Researcher: The target is a CheC-like domain-containing protein from Clostridia, possibly just one domain of it.

Its sequence is: MDGYVQLDEISMDILKEIGNVGTGNAVTSLSRMMEQPIELDLPSLKVVKYYKMHELLEQPEELQTGILIEVTGQLKGIFLFMLSEAFTKTVINTILGEEERNLTSLDDMECSLISELGNIMCGSYIRALSQLMDMDMDVSVPELCIDMGGAILTYPMSRWVIVSDDILLIENIFHMSGEIFKGRILFLPEQEDLGTMLSRLREQRYG

The starting minibinder, 81 residues long, is: FGEAFFYLLRAFLGEVRRRGLSPRQPQAAARLAFLLQRQAERDPDNALAEFRRNVPRFIGDPEARARMYRKIDEFEAAWRQ

Computed backbone of the complex, before any changes:
Amino acid sequence: MDGYVQLDEISMDILKEIGNVGTGNAVTSLSRMMEQPIELDLPSLKVVKYYKMHELLEQPEELQTGILIEVTGQLKGIFLFMLSEAFTKTVINTILGEEERNLTSLDDMECSLISELGNIMCGSYIRALSQLMDMDMDVSVPELCIDMGGAILTYPMSRWVIVSDDILLIENIFHMSGEIFKGRILFLPEQEDLGTMLSRLREQRYG
Amino acid sequence: FGEAFFYLLRAFLGEVRRRGLSPRQPQAAARLAFLLQRQAERDPDNALAEFRRNVPRFIGDPEARARMYRKIDEFEAAWRQ
């Protein structure tokens, strides 16, 4: 496939379904952990210029918790799990007990909790993809980054092979307690694997 | 300026990744790159000056540092035409 992937309606529907199934599985685990319902926004499939990734965020200078996991195997890509500052603090407090939290200086237990949450979220997401596409995929050790959201989105930019300035991503936004606690899952498949992914899903779905 | 400047910042991030011994150094470089990109939207000259000031904090090898400064110089020369 040449750089920018031209998507028909069938391919767009397939990619959005991937996001819904993956995110649905992931947030079910989080909802049980928090003992609160988590609401999903409609899935979003986006094509953005890589130097404008920060525009995915309304306030890219705000502190976020980011967990980056590389996906390898028959499909390569990046899984990025992001939580607002408030969401991160309430997750920590729910599991480890109520305390004032400073995300810029987390201790080892707090970091381990957040990394494990990332593993659970990514594992659920990737398992759904692996089953849907009948593809074997592996995941890396999670990389935890607590920084401005724009900085988190800038971190993976050196990893892309320069084939196109455009990045296709599957974005799912979720909320707890209405709009107070916001989370985001981004899946960024590598462009060279995108065509194979779509062919597999199209065959399995439409023959 | 903005798109071309980010290509320059991406080259910087690549150099830091190749030499980093931990995830923290590349993350700090990504923070700098994001801030420089945002600053460049308002004050490109200051963004370039800040970029030059910060290169030694991330790139210690003299040859690599010199290559990075050459890229910065070439970018600035092209931009000012």

Where does it sit?

Modeller: Its first two helices cover a largely helical stretch of the target from Gly150 to Arg159, the neighbouring strand, and loops carrying Tyr50, Tyr51, Glu61 and Asp165. The structures and the effect of every replacement are computed predictions, not measurements. Each candidate is compared with the template, the best design so far.

Researcher: What does Q27I/A30V do in binder helix 2?

Modeller: The modelled interaction gets much weaker, so the start remains the template. Gln27 hydrogen-bonds to the backbone of target Leu144, which isoleucine's side chain cannot do, and Ile27 only grazes the target. Val30 meets target Thr154 and Tyr155 as alanine does, but with more bulk. Either replacement could be responsible.

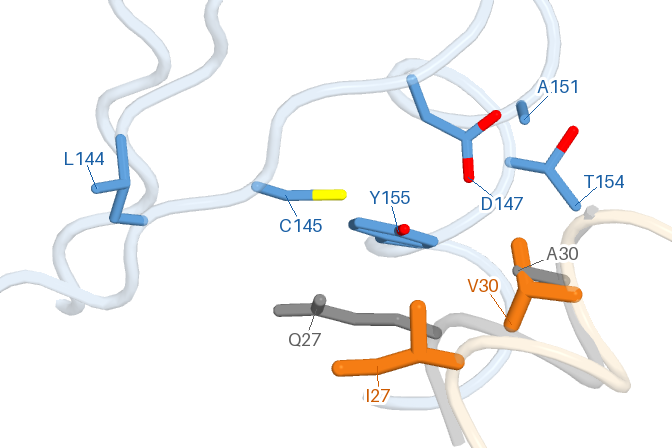
Q27I/A30V near target Leu144, Cys145, Thr154 and Tyr155, with old side chains gray, new ones orange and target residues blue. These views use one predicted model apiece and draw its polar contacts as dashes; the text follows the consensus of the predictions, so the two can differ.

Researcher: And N46A, in helix 3?

Modeller: It strengthens the modelled interaction and enters the template. Neither residue has a steady target contact, but alanine favors helices and may stabilize the fold. Elsewhere, binder Arg10 trades backbone hydrogen bonds for packing on target Met157, which binder Leu13 now also touches.

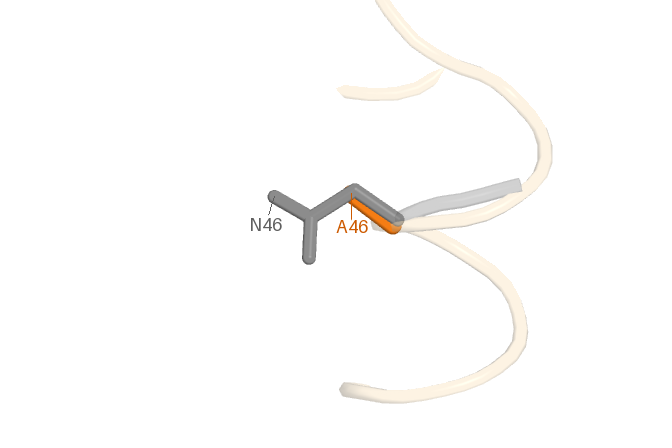
N46A, with no target residue near enough to draw.

Researcher: What about P26L, in helix 2?

Modeller: The modelled interaction gets stronger, and Leu26 is carried forward. Proline rests on target Tyr155. Leucine keeps that contact, reaches target Arg159 and hydrogen-bonds through its backbone to target Ser158. A longer side chain and a backbone freed from proline's ring plausibly both help.

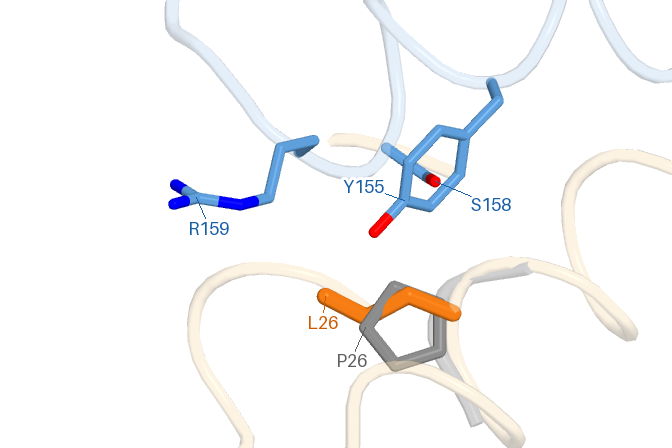
P26L beside target Tyr155, Ser158 and Arg159.

Researcher: How does R19E, in helix 1, fare?

Modeller: The modelled interaction is essentially unchanged, and the template stays. The charge reverses at a position where neither side chain steadily engages the target.

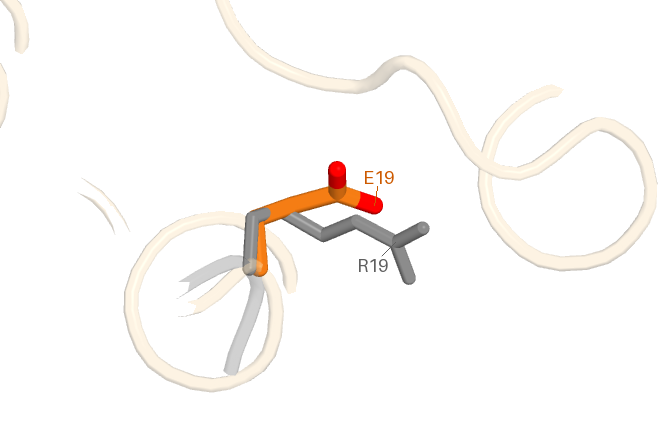
R19E, with no target residue in drawing range.

Researcher: What happens with L13T/R31N, in helices 1 and 2?

Modeller: This candidate weakens the modelled interaction and is dropped. Thr13 still touches target Met157 and Ser158, though it is less hydrophobic than leucine. Arg31 forms a salt bridge with target Asp147 and lies along Met148 and Ala151, whereas the short, neutral Asn31 reaches only Asp147, with a hydrogen bond. That loss is a plausible cause, but Thr13 may contribute.

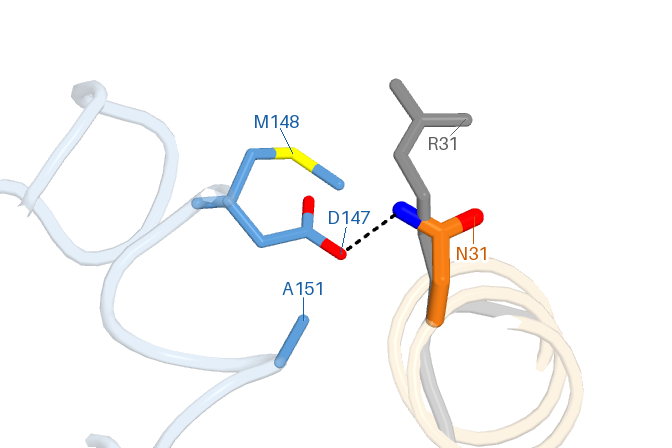
R31N beside target Asp147, Met148 and Ala151.

Researcher: And F6I, in helix 1?

Modeller: The modelled interaction gets weaker, so Phe6 stays. Its ring spans target Tyr50, Tyr51 and Met157. Isoleucine keeps the tyrosines but loses the methionine, suggesting that this patch needs a broader side chain.

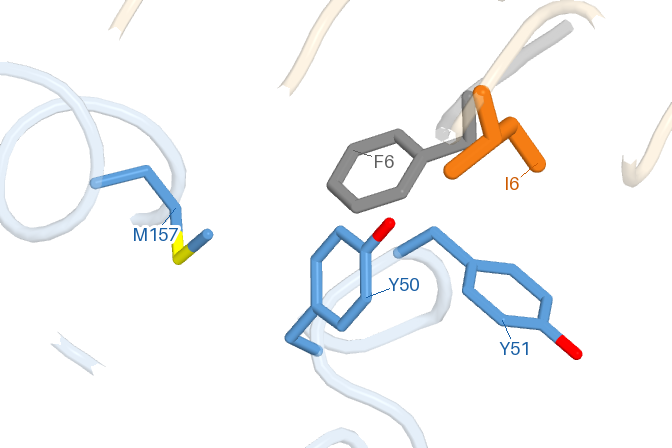
F6I with target Tyr50, Tyr51 and Met157.

Researcher: What does M68A do in helix 4?

Modeller: It leaves the modelled interaction about level and is not kept. Neither methionine nor alanine has a lasting target contact there.

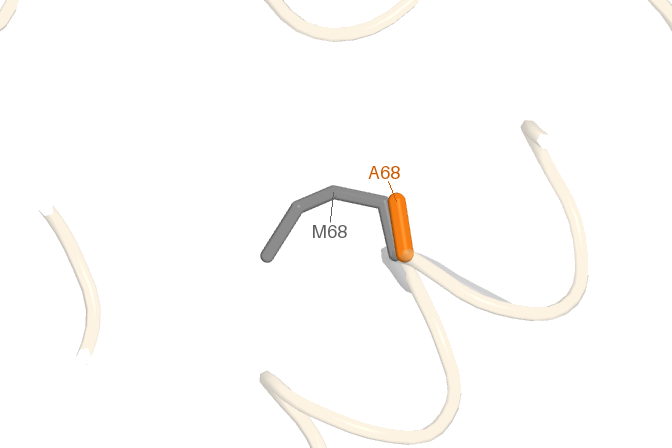
M68A, with no target residue close enough to show.

Researcher: What about A30V alone?

Modeller: The modelled interaction becomes far weaker, and Ala30 stays. Valine adds target Ala151 to the contacts with Thr154 and Tyr155, but binder Leu26 loses its hydrogen bond to target Ser158. The branched side chain probably disturbs the close fit between the helices. This could account for the earlier Q27I/A30V result, leaving the effect of Q27I unknown.

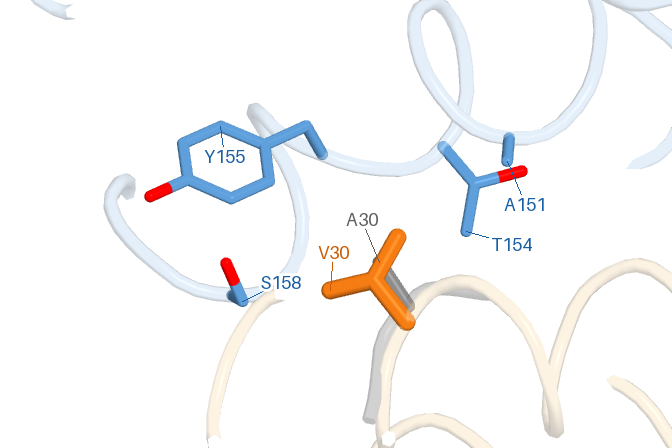
A30V among target Ala151, Thr154, Tyr155 and Ser158.

Researcher: And L13S/Q37R, in helices 1 and 2?

Modeller: A much weaker modelled interaction rules this candidate out. Ser13 keeps leucine's partners and adds a hydrogen bond to target Ser158, while binder Leu26 loses its own bond to that residue. Arg37 retains glutamine's hydrogen bond to the backbone of target Tyr51 and also leans on that tyrosine. Lost hydrophobic surface or arginine's bulk and charge might be responsible, but the pair cannot be separated.

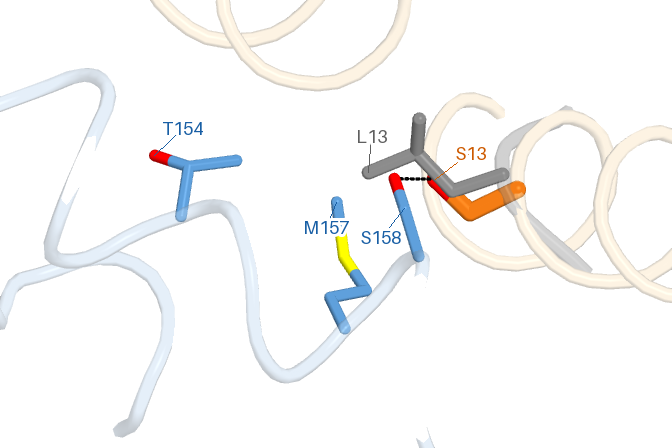
L13S near target Thr154, Met157 and Ser158.

Researcher: How about L35F, in helix 2?

Modeller: The modelled interaction hardly moves, so the template stands. Leucine touches target Met148 and phenylalanine has no steady partner, which suggests that this contact is dispensable.

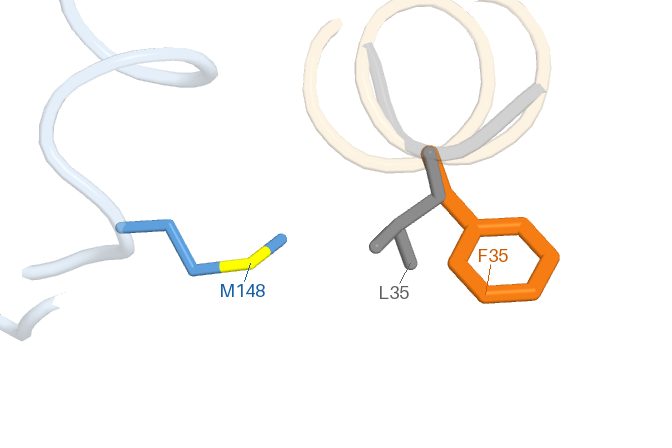
L35F beside target Met148.

Researcher: What comes of A28E/F51L, in helices 2 and 3?

Modeller: There is no appreciable change in the modelled interaction, and neither is kept. Both binder positions lack steady target contacts before and after.

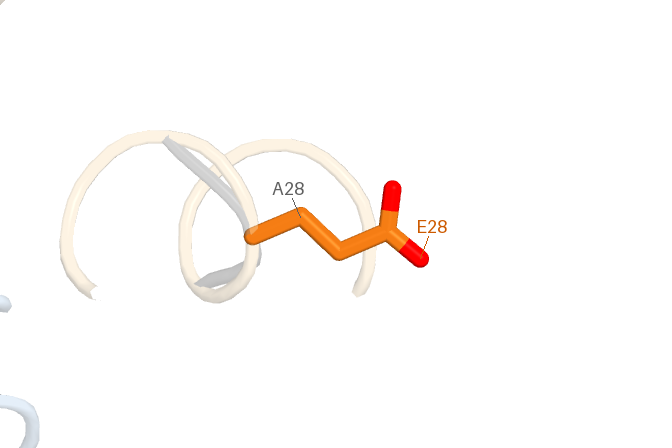
A28E, with no target residue near enough to appear.

Researcher: And F6W?

Modeller: The modelled interaction stays about the same, and Phe6 remains. Tryptophan covers target Tyr50, Tyr51 and Met157 and extends to Thr154. Taken with F6I, this suggests that an aromatic ring suits the patch, while extra size adds little.

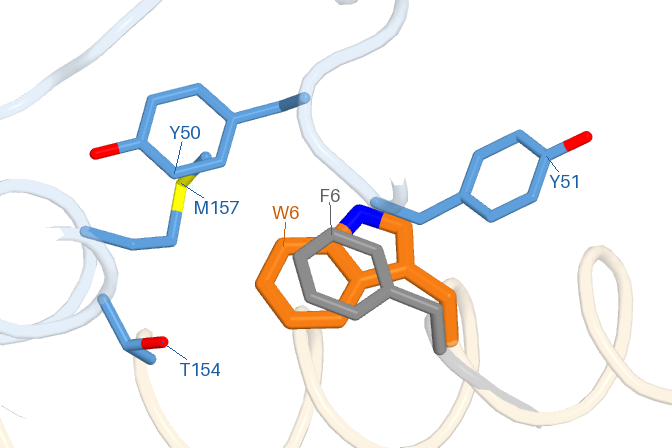
F6W with target Tyr50, Tyr51, Thr154 and Met157.

Researcher: What does L13Y/R31E do?

Modeller: It weakens the modelled interaction greatly and is discarded. The binder's placement becomes too uncertain to describe new contacts. Glutamate would put a negative charge where Arg31 pairs with target Asp147, and tyrosine might crowd target Met157 and Ser158, but both explanations are inferences.

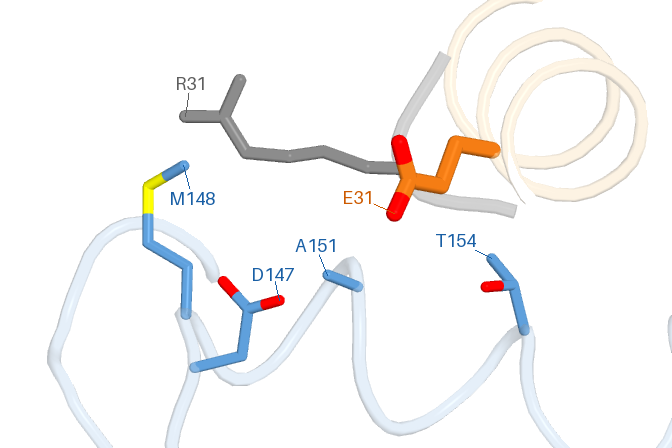
R31E with target Asp147, Met148, Ala151 and Thr154.

Researcher: How does R19E/P44M, in helices 1 and 3, fare?

Modeller: The modelled interaction gets stronger, and both join the template. Neither position steadily touches the target before or after, so contacts do not explain it. R19E alone makes little difference, which points to P44M or the combination. Removing a proline may steady helix 3.

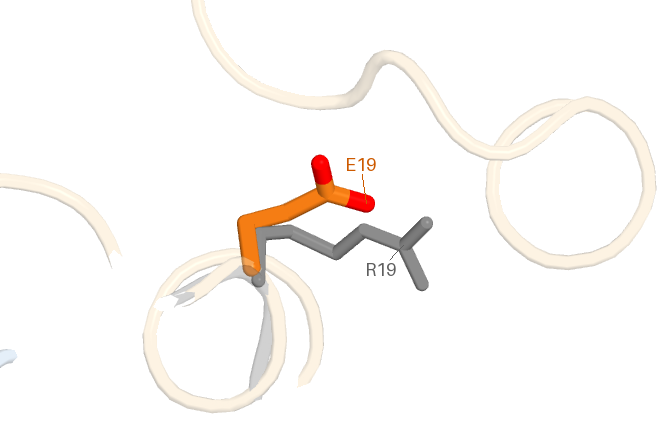
R19E, with no target residue close enough to include.

Researcher: What about F34Y, in helix 2?

Modeller: The modelled interaction holds level, so Phe34 stays. Its ring sits among target His54, Pro60, Glu61, Met148, Gly150 and Ala151. Tyrosine gains a hydrogen bond to Glu61 and loses Pro60, with no evident net benefit.

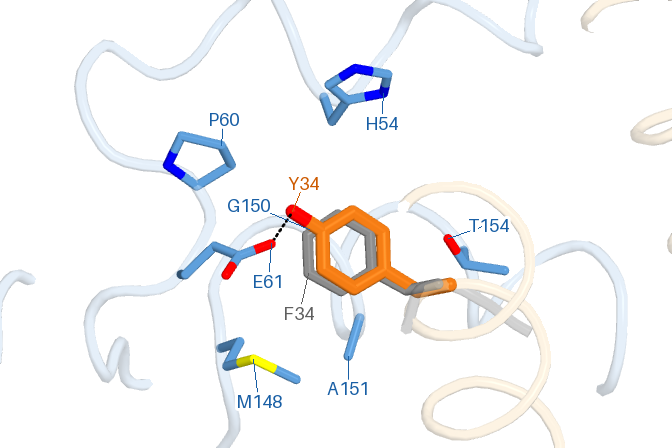
F34Y among target His54, Pro60, Glu61, Met148, Gly150 and Ala151.

Researcher: And Y7R/R17H, in helix 1?

Modeller: This candidate's modelled interaction roughly matches the template's, and it is not adopted. Arg7 turns tyrosine's packing on target Asp165 into a salt bridge. Arg17 hydrogen-bonds to the target backbone at Met157 and Trp160, whereas His17 does so at Ser158 and Arg159. Both replacements may be neutral, or they may offset each other.

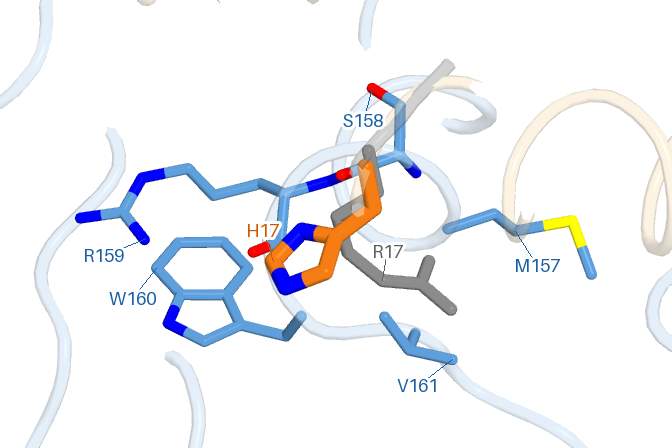
R17H beside target Met157, Ser158, Arg159, Trp160 and Val161.

Researcher: What happens with Y7E?

Modeller: The modelled interaction is little altered, and Tyr7 stays. Glutamate replaces packing on target Asp165 with a nearby like charge, so this position appears tolerant even of potential repulsion.

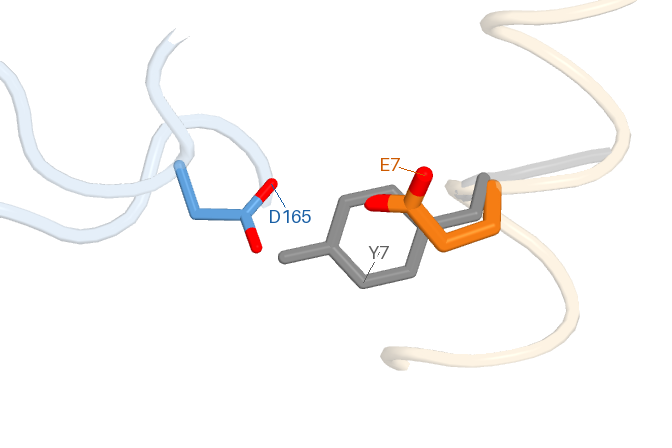
Y7E next to target Asp165.

Researcher: And Y7N/F34V?

Modeller: The modelled interaction weakens, and the template is retained. Asn7 loses touch with target Asp165. Val34 meets target Gly150, Ala151 and Thr154 but gives up His54, Pro60, Glu61 and Met148. Given the tolerance at position 7, the missing ring at 34 is the likelier cause, though it is not isolated.

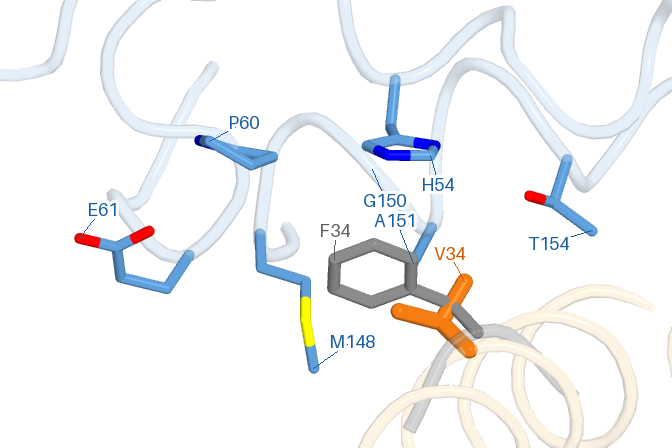
F34V with target His54, Pro60, Glu61, Met148, Gly150, Ala151 and Thr154.

Researcher: Which design is best overall?

Modeller: The one carrying R19E/P26L/P44M/N46A, whose modelled interaction is far stronger than that of the start.

Its sequence is: FGEAFFYLLRAFLGEVRREGLSPRQLQAAARLAFLLQRQAERDMDAALAEFRRNVPRFIGDPEARARMYRKIDEFEAAWRQ

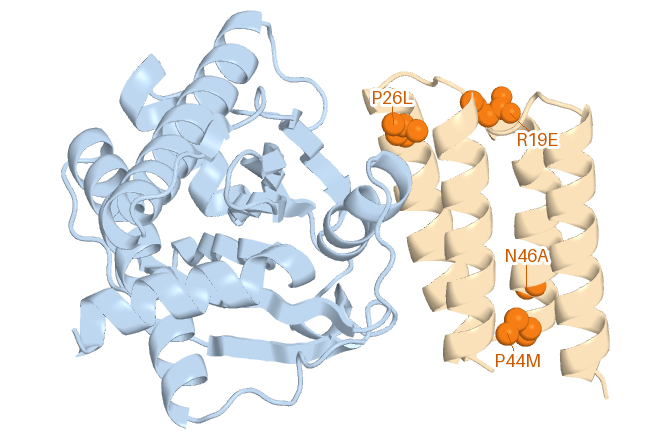
The whole final complex, with the target pale blue, the binder pale orange and side chains that differ from the start as orange spheres.

Researcher: What does this target want from a binder?

Modeller: The predictions favor a small alanine at binder position 30 against target Thr154 and Tyr155, leucine over proline at 26, and an aromatic ring at 6 spanning target Tyr50, Tyr51 and Met157. With less certainty, because the evidence involves paired replacements, they favor an aromatic ring at 34, arginine at 31 facing target Asp147, and leucine at 13. Binder Arg17, Gln27 and Gln37 supply hydrogen bonds to the target backbone, while positions 7 and 35 look permissive.

Away from the interface, the predictions favor helix-friendly Ala46 and Met44, the latter alongside Glu19. They argue against valine at 30 and isoleucine at 6, and probably against a small residue at 34 or an acidic one at 31.